Substitutions in a minibinder against a P-II family nitrogen regulator

The starting design was a 90-residue minibinder that laid a strand and a helix against a P-II family nitrogen regulator from Eubacteriaceae. All structures and binding outcomes described here were computed, and none was measured.

Target sequence: MKFSRVEIVTDNAKLETLLSAVGQYGISGITVYQVLGCGVQYGSKEYEGESKKTPTLLPKQVAMVVMPTDQVDAFLKFVSEELYTGHIGDGKIFVSDIQEIMRVRTGEVGIEALEPQKH

Starting binder sequence: QLEELEARLRLYRRAQREVGRQIEQPPEEWEPMELPLMMAGGPLTVHLIADPRFPEATRETLRMLYRIYRRNIRALIREIRRARREQRRQ

The predicted pose of the binder on its target:
């Protein structure tokens, strides 16, 4: 089975909506970490033709989940609809291949490492 | 079952108190946190890794999680009350 890592760059205001969306897909765990994003301010007409864009490092939230690759397209469609506002700052989603997943405590690999542990 | 609900309530109350404490008295370094929650569709564990350079962003995330815990706890209390009533009818 092939797996993908999905990283969703967003802000704190959308994070709760994203957590709810992830839960609806039966994903039981999500990693949230902070990054700095280089943002470009929305330009006004007074600044066109002049470089008044000041690249600014702004704190952003990354929500990271790992899932079977065949679920990614449906998940991206769902998440993009939940987060879309049509404005600068809607964020980006990065998808990458995952070669292997291991649960450190048990040594489980693959899909079993993603599932909740049974007793 | 009632024992499971009561155990979850204790877990969420403890987690909410810890989140609240860190909002009011932020540590100098944040350790990674594992925060079990109940969201639409079921349980979700959030693994939060804070950046110490941006403590206000972390506090905003913790306030959001605090509100989610408040909702989770209220729902659990209602479930426990219903389960206790059902048990008495038997």
């Amino acid at each position: 089975m092939k797996f993908s890592r999905v990283e969703i760059v967003t802000d704190n205001a959308k994070l709760e909506t994203l957590l709810s969306a992830v839960g609806q897909y039966g994903i039981s765990g999500i990693t949230v970490y902070q990054v700095l994003g280089c943002g470009v301010q929305y330009g006004s007409k007074e600044y066109e033709g002049e470089s008044k864009k000041t690249p600014t490092l702004l704190p952003k939230q990354v929500a990271m989940v790992v899932m079977p690759t065949d679920q990614v397209d449906a998940f991206l469609k769902f998440v993009s609809e939940e987060l879309y506002t049509g404005h600068i700052g809607d964020g980006k989603i990065f998808v990458s291949d995952i070669q292997e997943i291991m649960r450190v405590r048990t040594g489980e690999v693959g899909i079993e490492a993603l599932e909740p542990q049974k007793h | 079952q009632l024992e499971e609900l009561e155990a979850r309530l204790r877990l969420y109350r403890r987690a909410q108190r810890e989140v609240g404490r860190q909002i009011e008295q932020p540590p100098e370094e944040w350790e990674p946190m594992e925060l079990p929650l109940m969201m639409a569709g079921g349980p979700l564990t959030v693994h939060l890794i804070a950046d110490p350079r941006f403590p206000e962003a972390t506090r905003e995330t913790l306030r959001m999680l605090y509100r989610i815990y408040r909702r989770n706890i209220r729902a659990l209390i209602r479930e426990i009350r219903r389960a206790r009533r059902e048990q008495r009818r038997q």

Binder residues Thr45, His47 and Ile49 made backbone hydrogen bonds along target Ser28, Ile30 and Val32. Binder Met39, Leu44, Val46 and Met64 gathered around Leu19 on a target helix, and binder Arg71 formed a salt bridge with target Glu16. Each round altered the best design so far, called the parent. Residues below belong to the binder unless assigned to the target.

1. The first round put tyrosine in place of Leu48, which packed against target Val32, and aspartate in place of Arg53, which grazed target Leu36. The predicted consequence was weakened binding. Tyr48 added a hydrogen bond to target Gln34, but Asp51 lost its own bond to that residue, and Asp53 made no stable contact. The larger ring may have crowded the site, although the charge reversal could also have contributed.

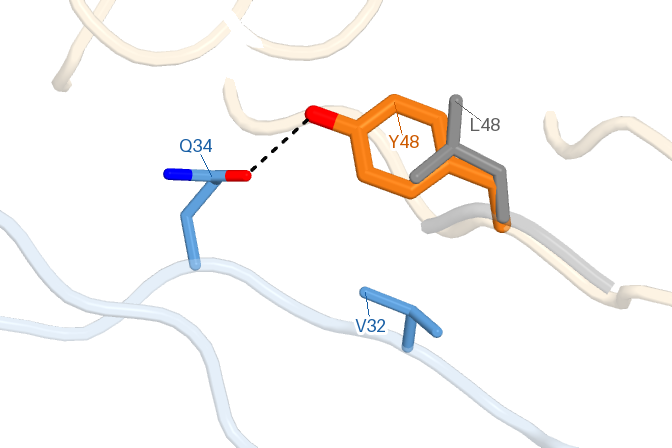
Tyrosine (orange) in place of Leu48 (gray), with target Val32 and Gln34 (blue). Here and below, any dashes link polar atoms that lie close in one sampled model; the discussion ignores those that don't recur across predictions.

2. Isoleucine was introduced in place of Leu2, which lay off the interface, and asparagine in place of Phe54, a loop residue resting on target Leu36 and Pro59. Computed affinity turned out lower. Asn54 hydrogen-bonded to the backbone of target Val35 but left target Leu36, and Asp51 disengaged from target Gln34. A small amide was probably a poor exchange for an aromatic ring on this nonpolar patch.

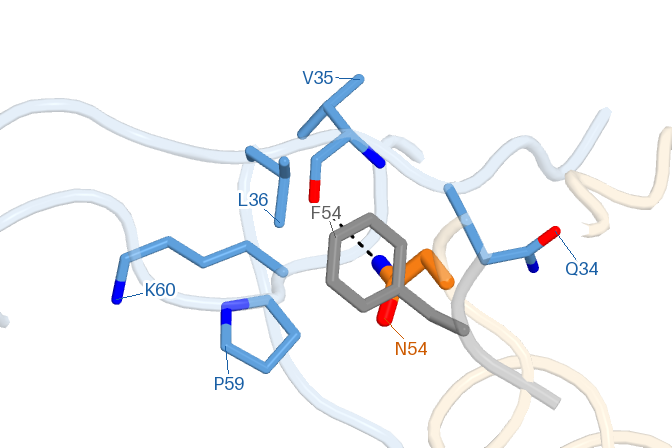
Asparagine in place of Phe54, with target Gln34, Val35, Leu36 and Pro59.

3. The pairing strand received phenylalanine in place of Leu44 and isoleucine in place of Val46. Both original residues touched target Leu19 and Ile30, and Leu44 also met target Val22, Ser28 and Gly29. Against the parent, the modelled binding outcome was a loss. Ile46 kept the contacts of valine, whereas Phe44 exchanged target Leu19 for Ile27. The space between the target's helix and strand may have accommodated the added bulk poorly.

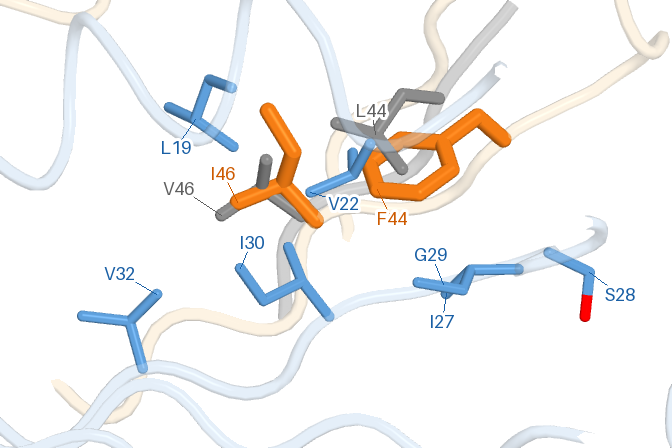
Phenylalanine in place of Leu44 and isoleucine in place of Val46, with target Leu19, Val22, Ile27 and Ile30.

4. Alanine was tested in place of Asp51, a loop residue that lay against target Gln34 and bonded to it through the backbone. Predicted binding deteriorated relative to the parent. The backbone bond survived and Ile49 gained one to the same target residue, but the packing at position 51 disappeared. This suggested that the aspartate side chain itself helped seat the loop.

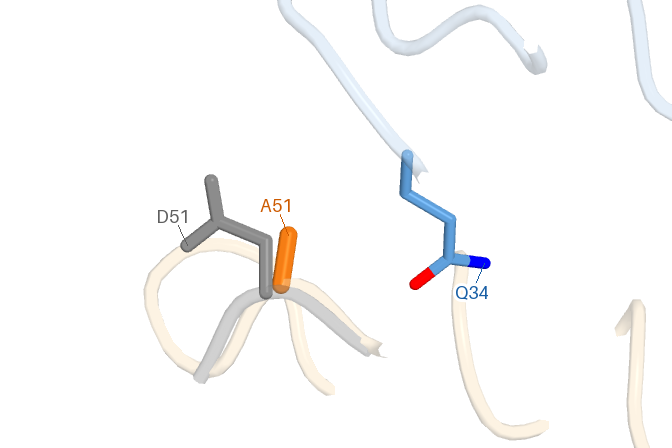
Alanine in place of Asp51, with target Gln34.

5. This round combined glycine in place of Ala40, in a loop skimming target Ser20 and Gln24, with asparagine in place of Thr58, a helix residue hydrogen-bonded to target Gln34. The computed consequence was strengthened binding, and the variant became the parent. Both new residues touched the target only lightly, while Glu60 gained a hydrogen bond to target Asn12 and Ile49 left target Tyr33. Glycine may have relaxed the loop, but the contacts offered no clear explanation.

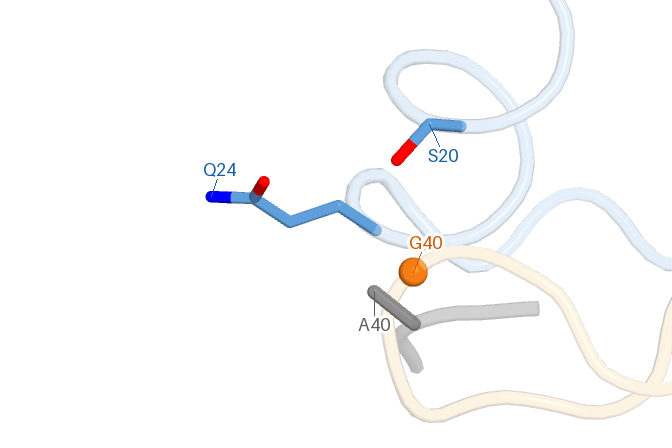
Glycine in place of Ala40, with target Ser20 and Gln24.

6. Serine was put in place of Ala50, a loop residue in marginal contact with target Gln34. Predicted affinity proved lower. Ser50 remained just as peripheral; Ile49 and Leu44 gained contacts, and Val46 lost target Leu19. These mixed shifts did not account for the result, though a hydroxyl without a good partner may have been unfavorable.

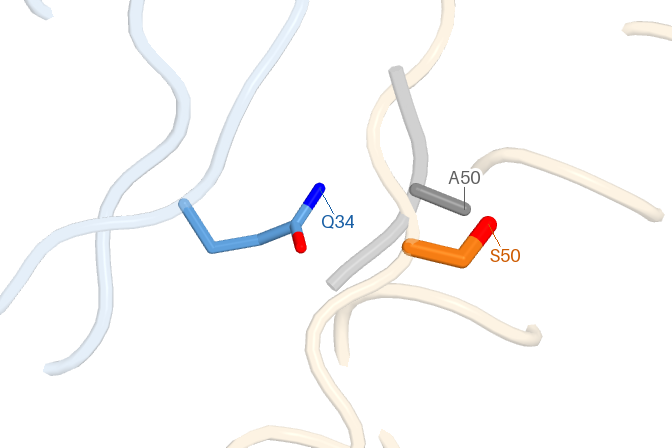
Serine in place of Ala50, with target Gln34.

7. Asparagine went in place of His47, which lay across target Thr31, and leucine in place of Thr61, which brushed target Asn12, Leu15 and Gln61. Compared with the parent, the outcome was a loss of predicted binding. Asn47 preserved the strand pairing and hydrogen-bonded to target Thr31, while Leu61 reached target Val32. However, Glu60 lost its bond to target Asn12 and Val46 left target Leu19, so the larger leucine may have displaced the binder helix.

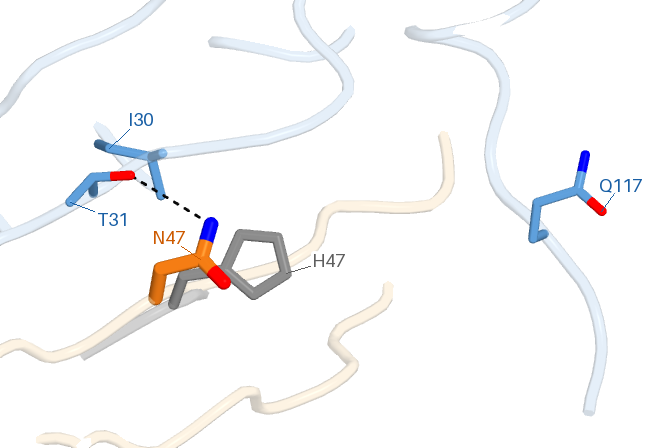
Asparagine in place of His47, with target Ile30, Thr31 and Gln117.

8. The interface helix received alanine in place of both Glu60, which hydrogen-bonded to target Asn12, and Arg71, the salt-bridge partner of target Glu16. Modelled binding fell below that of the parent. Ala60 scarcely reached target Asn12, and Ala71 had no lasting contact. Removal of these polar interactions was the likely cause, although their separate contributions were not resolved.

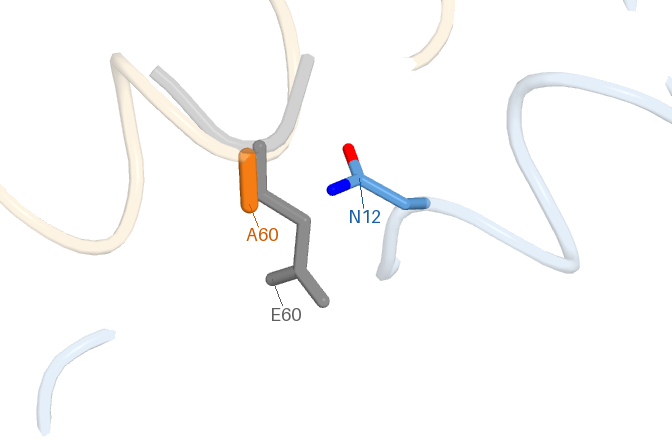
Alanine in place of Glu60, with target Asn12.

9. Leucine was introduced in place of Ala57, a helix residue that only grazed target Asn12, Gln34, Pro59 and Gln61. The predicted consequence was stronger binding, and the substitution was carried forward. Leu57 packed against target Gln34, Pro59, Lys60 and Gln61, and its backbone bonded to target Asn12. Ile49 and Asn58 also gained hydrogen bonds. The longer side chain apparently filled a hollow that alanine had left vacant.

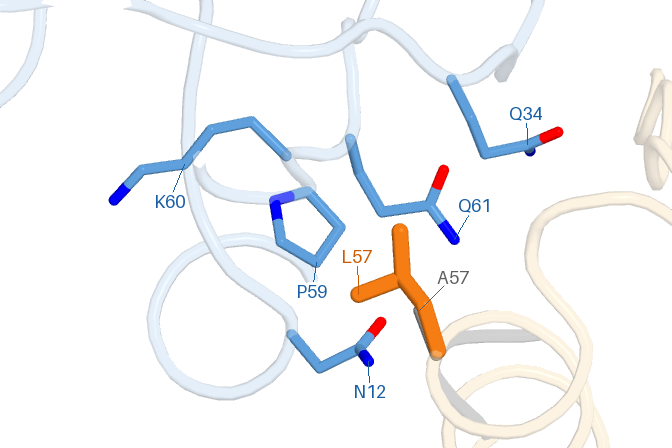
Leucine in place of Ala57, with target Asn12, Gln34, Pro59, Lys60 and Gln61.

10. Tyrosine in place of Leu48, still resting on target Val32, was paired with glutamine in place of Glu60, which packed against and bonded to target Asn12. Computed affinity came out lower. Tyr48 hydrogen-bonded to target Gln61 as Asn58 lost that partner, and Gln60 kept the bond but not the packing. As in round 1, tyrosine seemed to trade one hydrogen bond for another, though it was never tested alone.

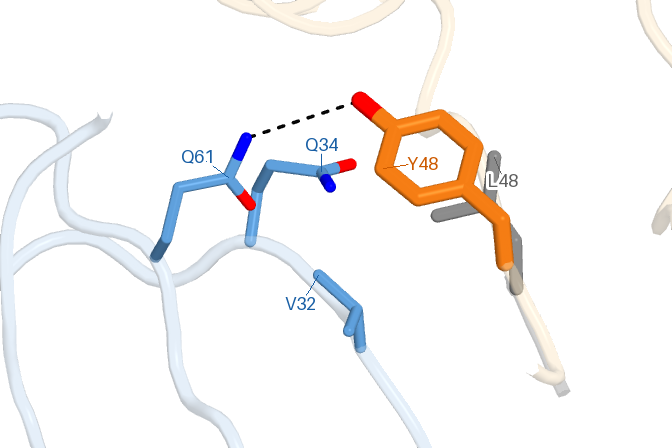
Tyrosine in place of Leu48, with target Val32, Gln34 and Gln61.

11. Alanine was tested in place of Val46, which sat against target Leu19 and Ile30. Relative to the parent, the predicted binding outcome was a loss. Ala46 retained only a faint contact with target Ile30, and the Arg71 salt bridge disappeared. Shortening the side chain probably opened a gap in the hydrophobic center of the interface.

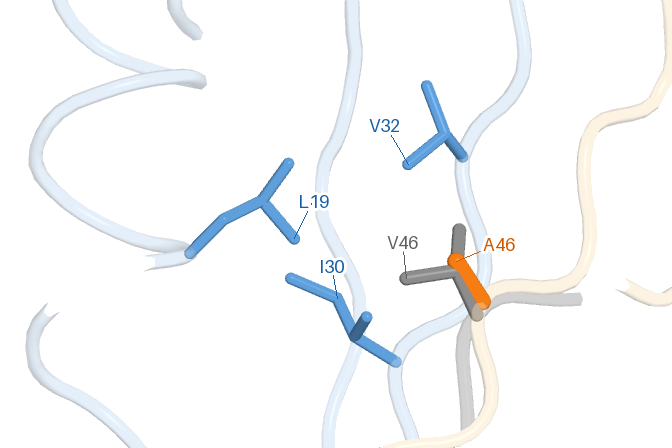
Alanine in place of Val46, with target Leu19, Ile30 and Val32.

12. This round put asparagine in place of Gly42 and leucine in place of Ala50, which lightly touched target Gly23 and Gln34, respectively. Modelled binding improved over the parent, and both substitutions were retained. Asn42 hydrogen-bonded to the backbone of target Gly23, near the end of a helix, where carbonyls often lack partners. Leu50 stayed peripheral, while Val46 gained target Val32 and Ile49 regained target Tyr33. The new bond was a plausible contributor, but neither substitution was isolated.

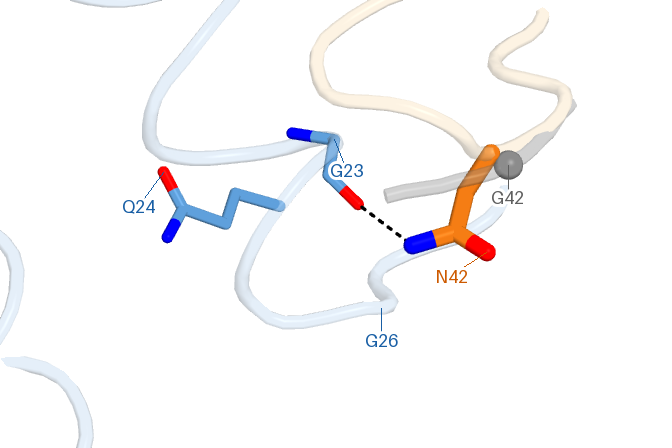
Asparagine in place of Gly42, with target Gly23, Gln24 and Gly26.

13. Aspartate went in place of Ala75 and glutamine in place of Glu79, both farther along the interface helix and without stable target contacts. The computed consequence was preserved binding, and the parent was kept. Neither new residue engaged the target, which presumably explained the tolerance for altered charge.

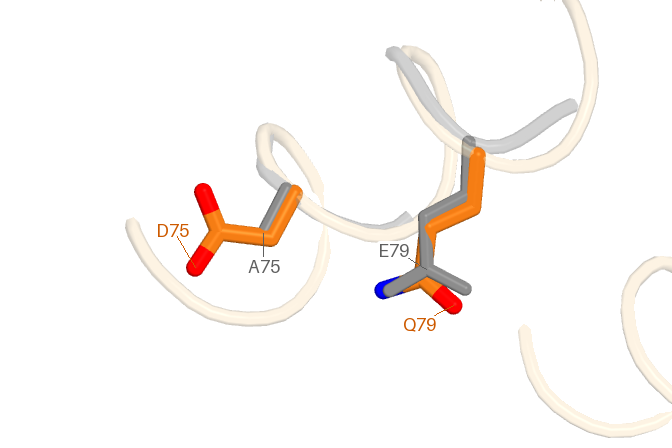
Aspartate in place of Ala75 and glutamine in place of Glu79, with no target residue near enough to draw.

14. Phenylalanine was put in place of Leu65, a helix residue with no persistent target contact. Predicted affinity turned out essentially unchanged, and the substitution was not adopted. Phe65 reached target Leu19, Val46 regained that residue, and the Leu57 backbone bonded to target Asn12. The added contacts brought no evident benefit, perhaps because target Leu19 was already well covered.

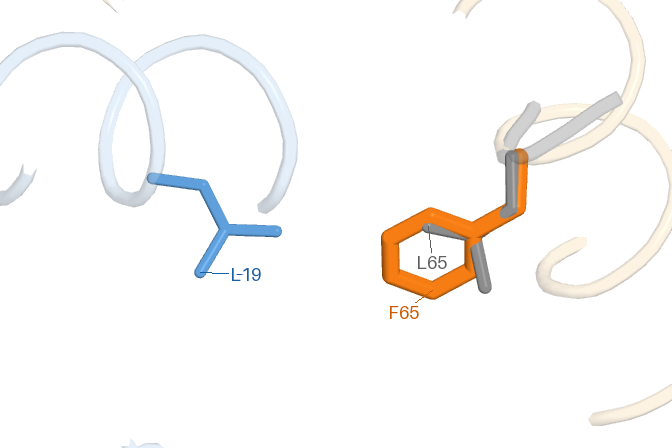
Phenylalanine in place of Leu65, with target Leu19.

15. Alanine in place of Gly20, in the first helix, accompanied phenylalanine in place of Leu65; neither original residue engaged the target. Against the parent, the modelled binding outcome was neutral. Phe65 again met target Leu19, while Ala20 stayed off the interface. Alanine generally favors helices more than glycine does, but no advantage emerged here.

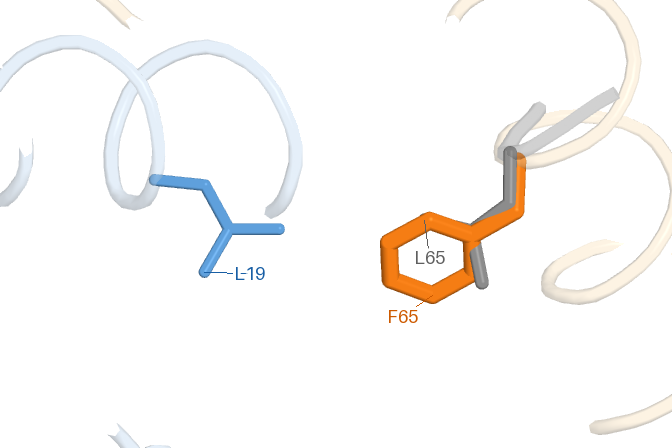
Phenylalanine in place of Leu65, beside target Leu19.

16. Phenylalanine in place of Leu65 was combined with aspartate in place of Ala75, both at positions lacking stable target contacts. Predicted binding held steady versus the parent. Phe65 lay against target Leu19 and Asp75 found no target partner, consistent with their behavior in earlier rounds.

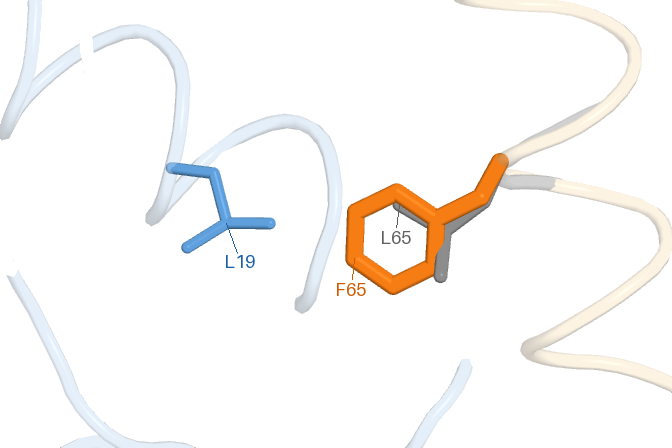
Phenylalanine in place of Leu65, shown with target Leu19.

17. Glycine was introduced in place of Gln1, together with phenylalanine in place of Leu65; neither parent residue held a target contact. The computed consequence was preserved binding, so the parent from round 12 remained. Phe65 and Val46 touched target Leu19, Ile49 packed against target Val32, and Gly1 stayed free of the target. Extra packing in this region again appeared dispensable.

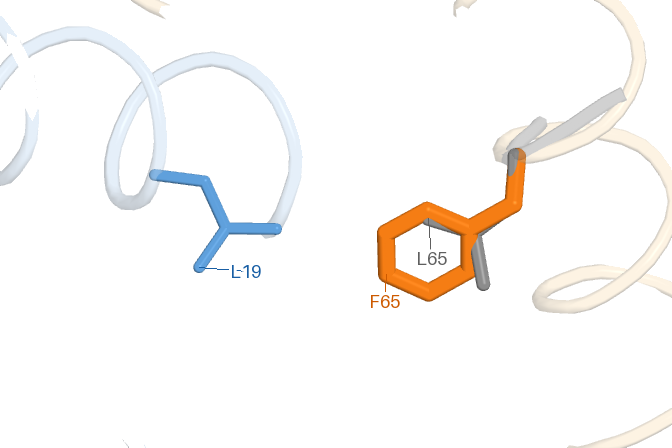
Phenylalanine in place of Leu65, next to target Leu19.

18. Leucine went in place of Gly40, which skimmed target Ser20, Gly23 and Gln24, and serine in place of Leu57, which nestled among target Asn12, Gln34, Pro59 and Gln61. Predicted affinity was lower. Ser57 hydrogen-bonded to target Asn12 and Gln34 but gave up the packing. Leu40 only brushed target Ser20, and Asn42 lost its bond to target Gly23. The new polar contacts probably could not replace the bulk of Leu57, although a disturbed loop may have added to the loss.

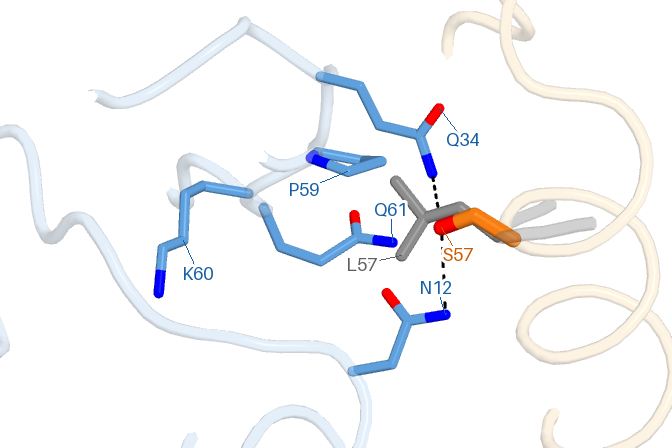
Serine in place of Leu57, with target Asn12, Gln34, Pro59 and Gln61.

19. Arginine was put in place of Ile49, which rested on target Tyr33 and made backbone bonds to target Val32 and Gln34, and alanine in place of Leu57, which occupied the hollow beside target Pro59. With the parent as reference, the computed binding outcome was a loss. Arg49 lost the bond to target Gln34, Ala57 retained only target Pro59, and Phe54 left target Val35. Given round 9, emptying the hollow likely explained at least part of the decline.

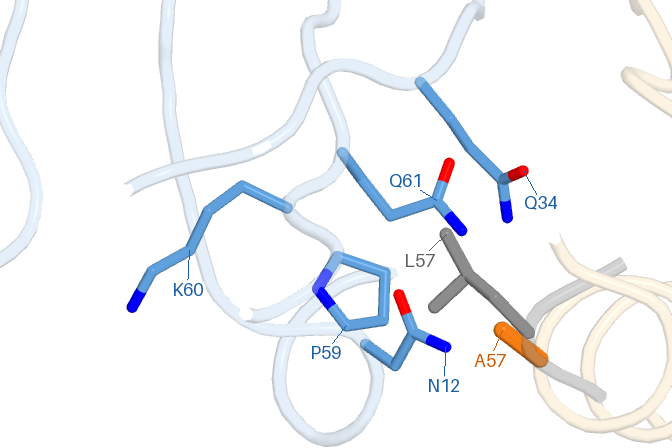
Alanine in place of Leu57, with target Asn12, Gln34, Pro59 and Gln61.

The best design overall was the one obtained in round 12. It carried glycine in place of Ala40, asparagine in place of Gly42 and Thr58, and leucine in place of Ala50 and Ala57. Its predicted binding was far better than that of the starting design, and its interface was modelled with confidence.

Final binder sequence: QLEELEARLRLYRRAQREVGRQIEQPPEEWEPMELPLMMGGNPLTVHLILDPRFPELNRETLRMLYRIYRRNIRALIREIRRARREQRRQ

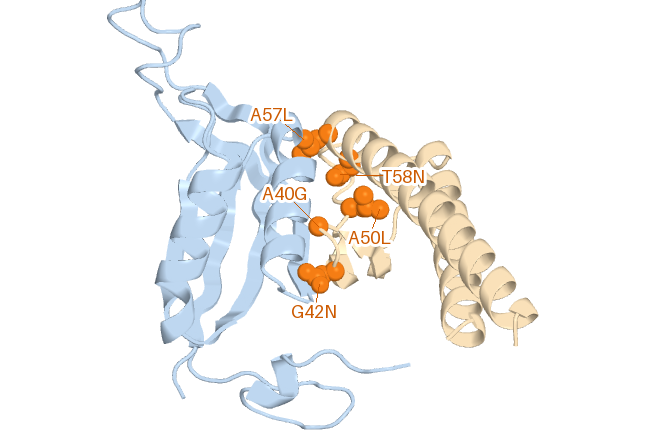
The final complex, with the target in pale blue, the binder in pale orange and side chains that differ from the start as orange spheres.

Taken together, the predictions favored a binder that paired its backbone with the target strand through positions 45, 47 and 49, flanked by medium-sized aliphatic side chains at Leu44, Val46 and Leu48. They also favored leucine at 57, filling the hollow by target Gln34, Pro59 and Gln61, an aromatic ring at 54 and aspartate at 51. The preferred polar contacts joined Asn42 to target Gly23, Asn58 to target Gln34, Glu60 and Thr61 to target Asn12, and Arg71 to target Glu16. Single substitutions directly supported Val46, Asp51 and Leu57, whereas the other side-chain preferences, including Gly40 and Leu50, rested on paired changes.

The predictions disfavored small side chains at 46 and 57, alanine at 51 and serine at 50. Less certainly, they disfavored aromatic rings at 44 and 48 and removal of the charged side chains at 60 and 71. Additional hydrogen bonds tended not to help when they displaced existing contacts, and neither phenylalanine at 65 nor the substitutions away from the interface improved predicted binding.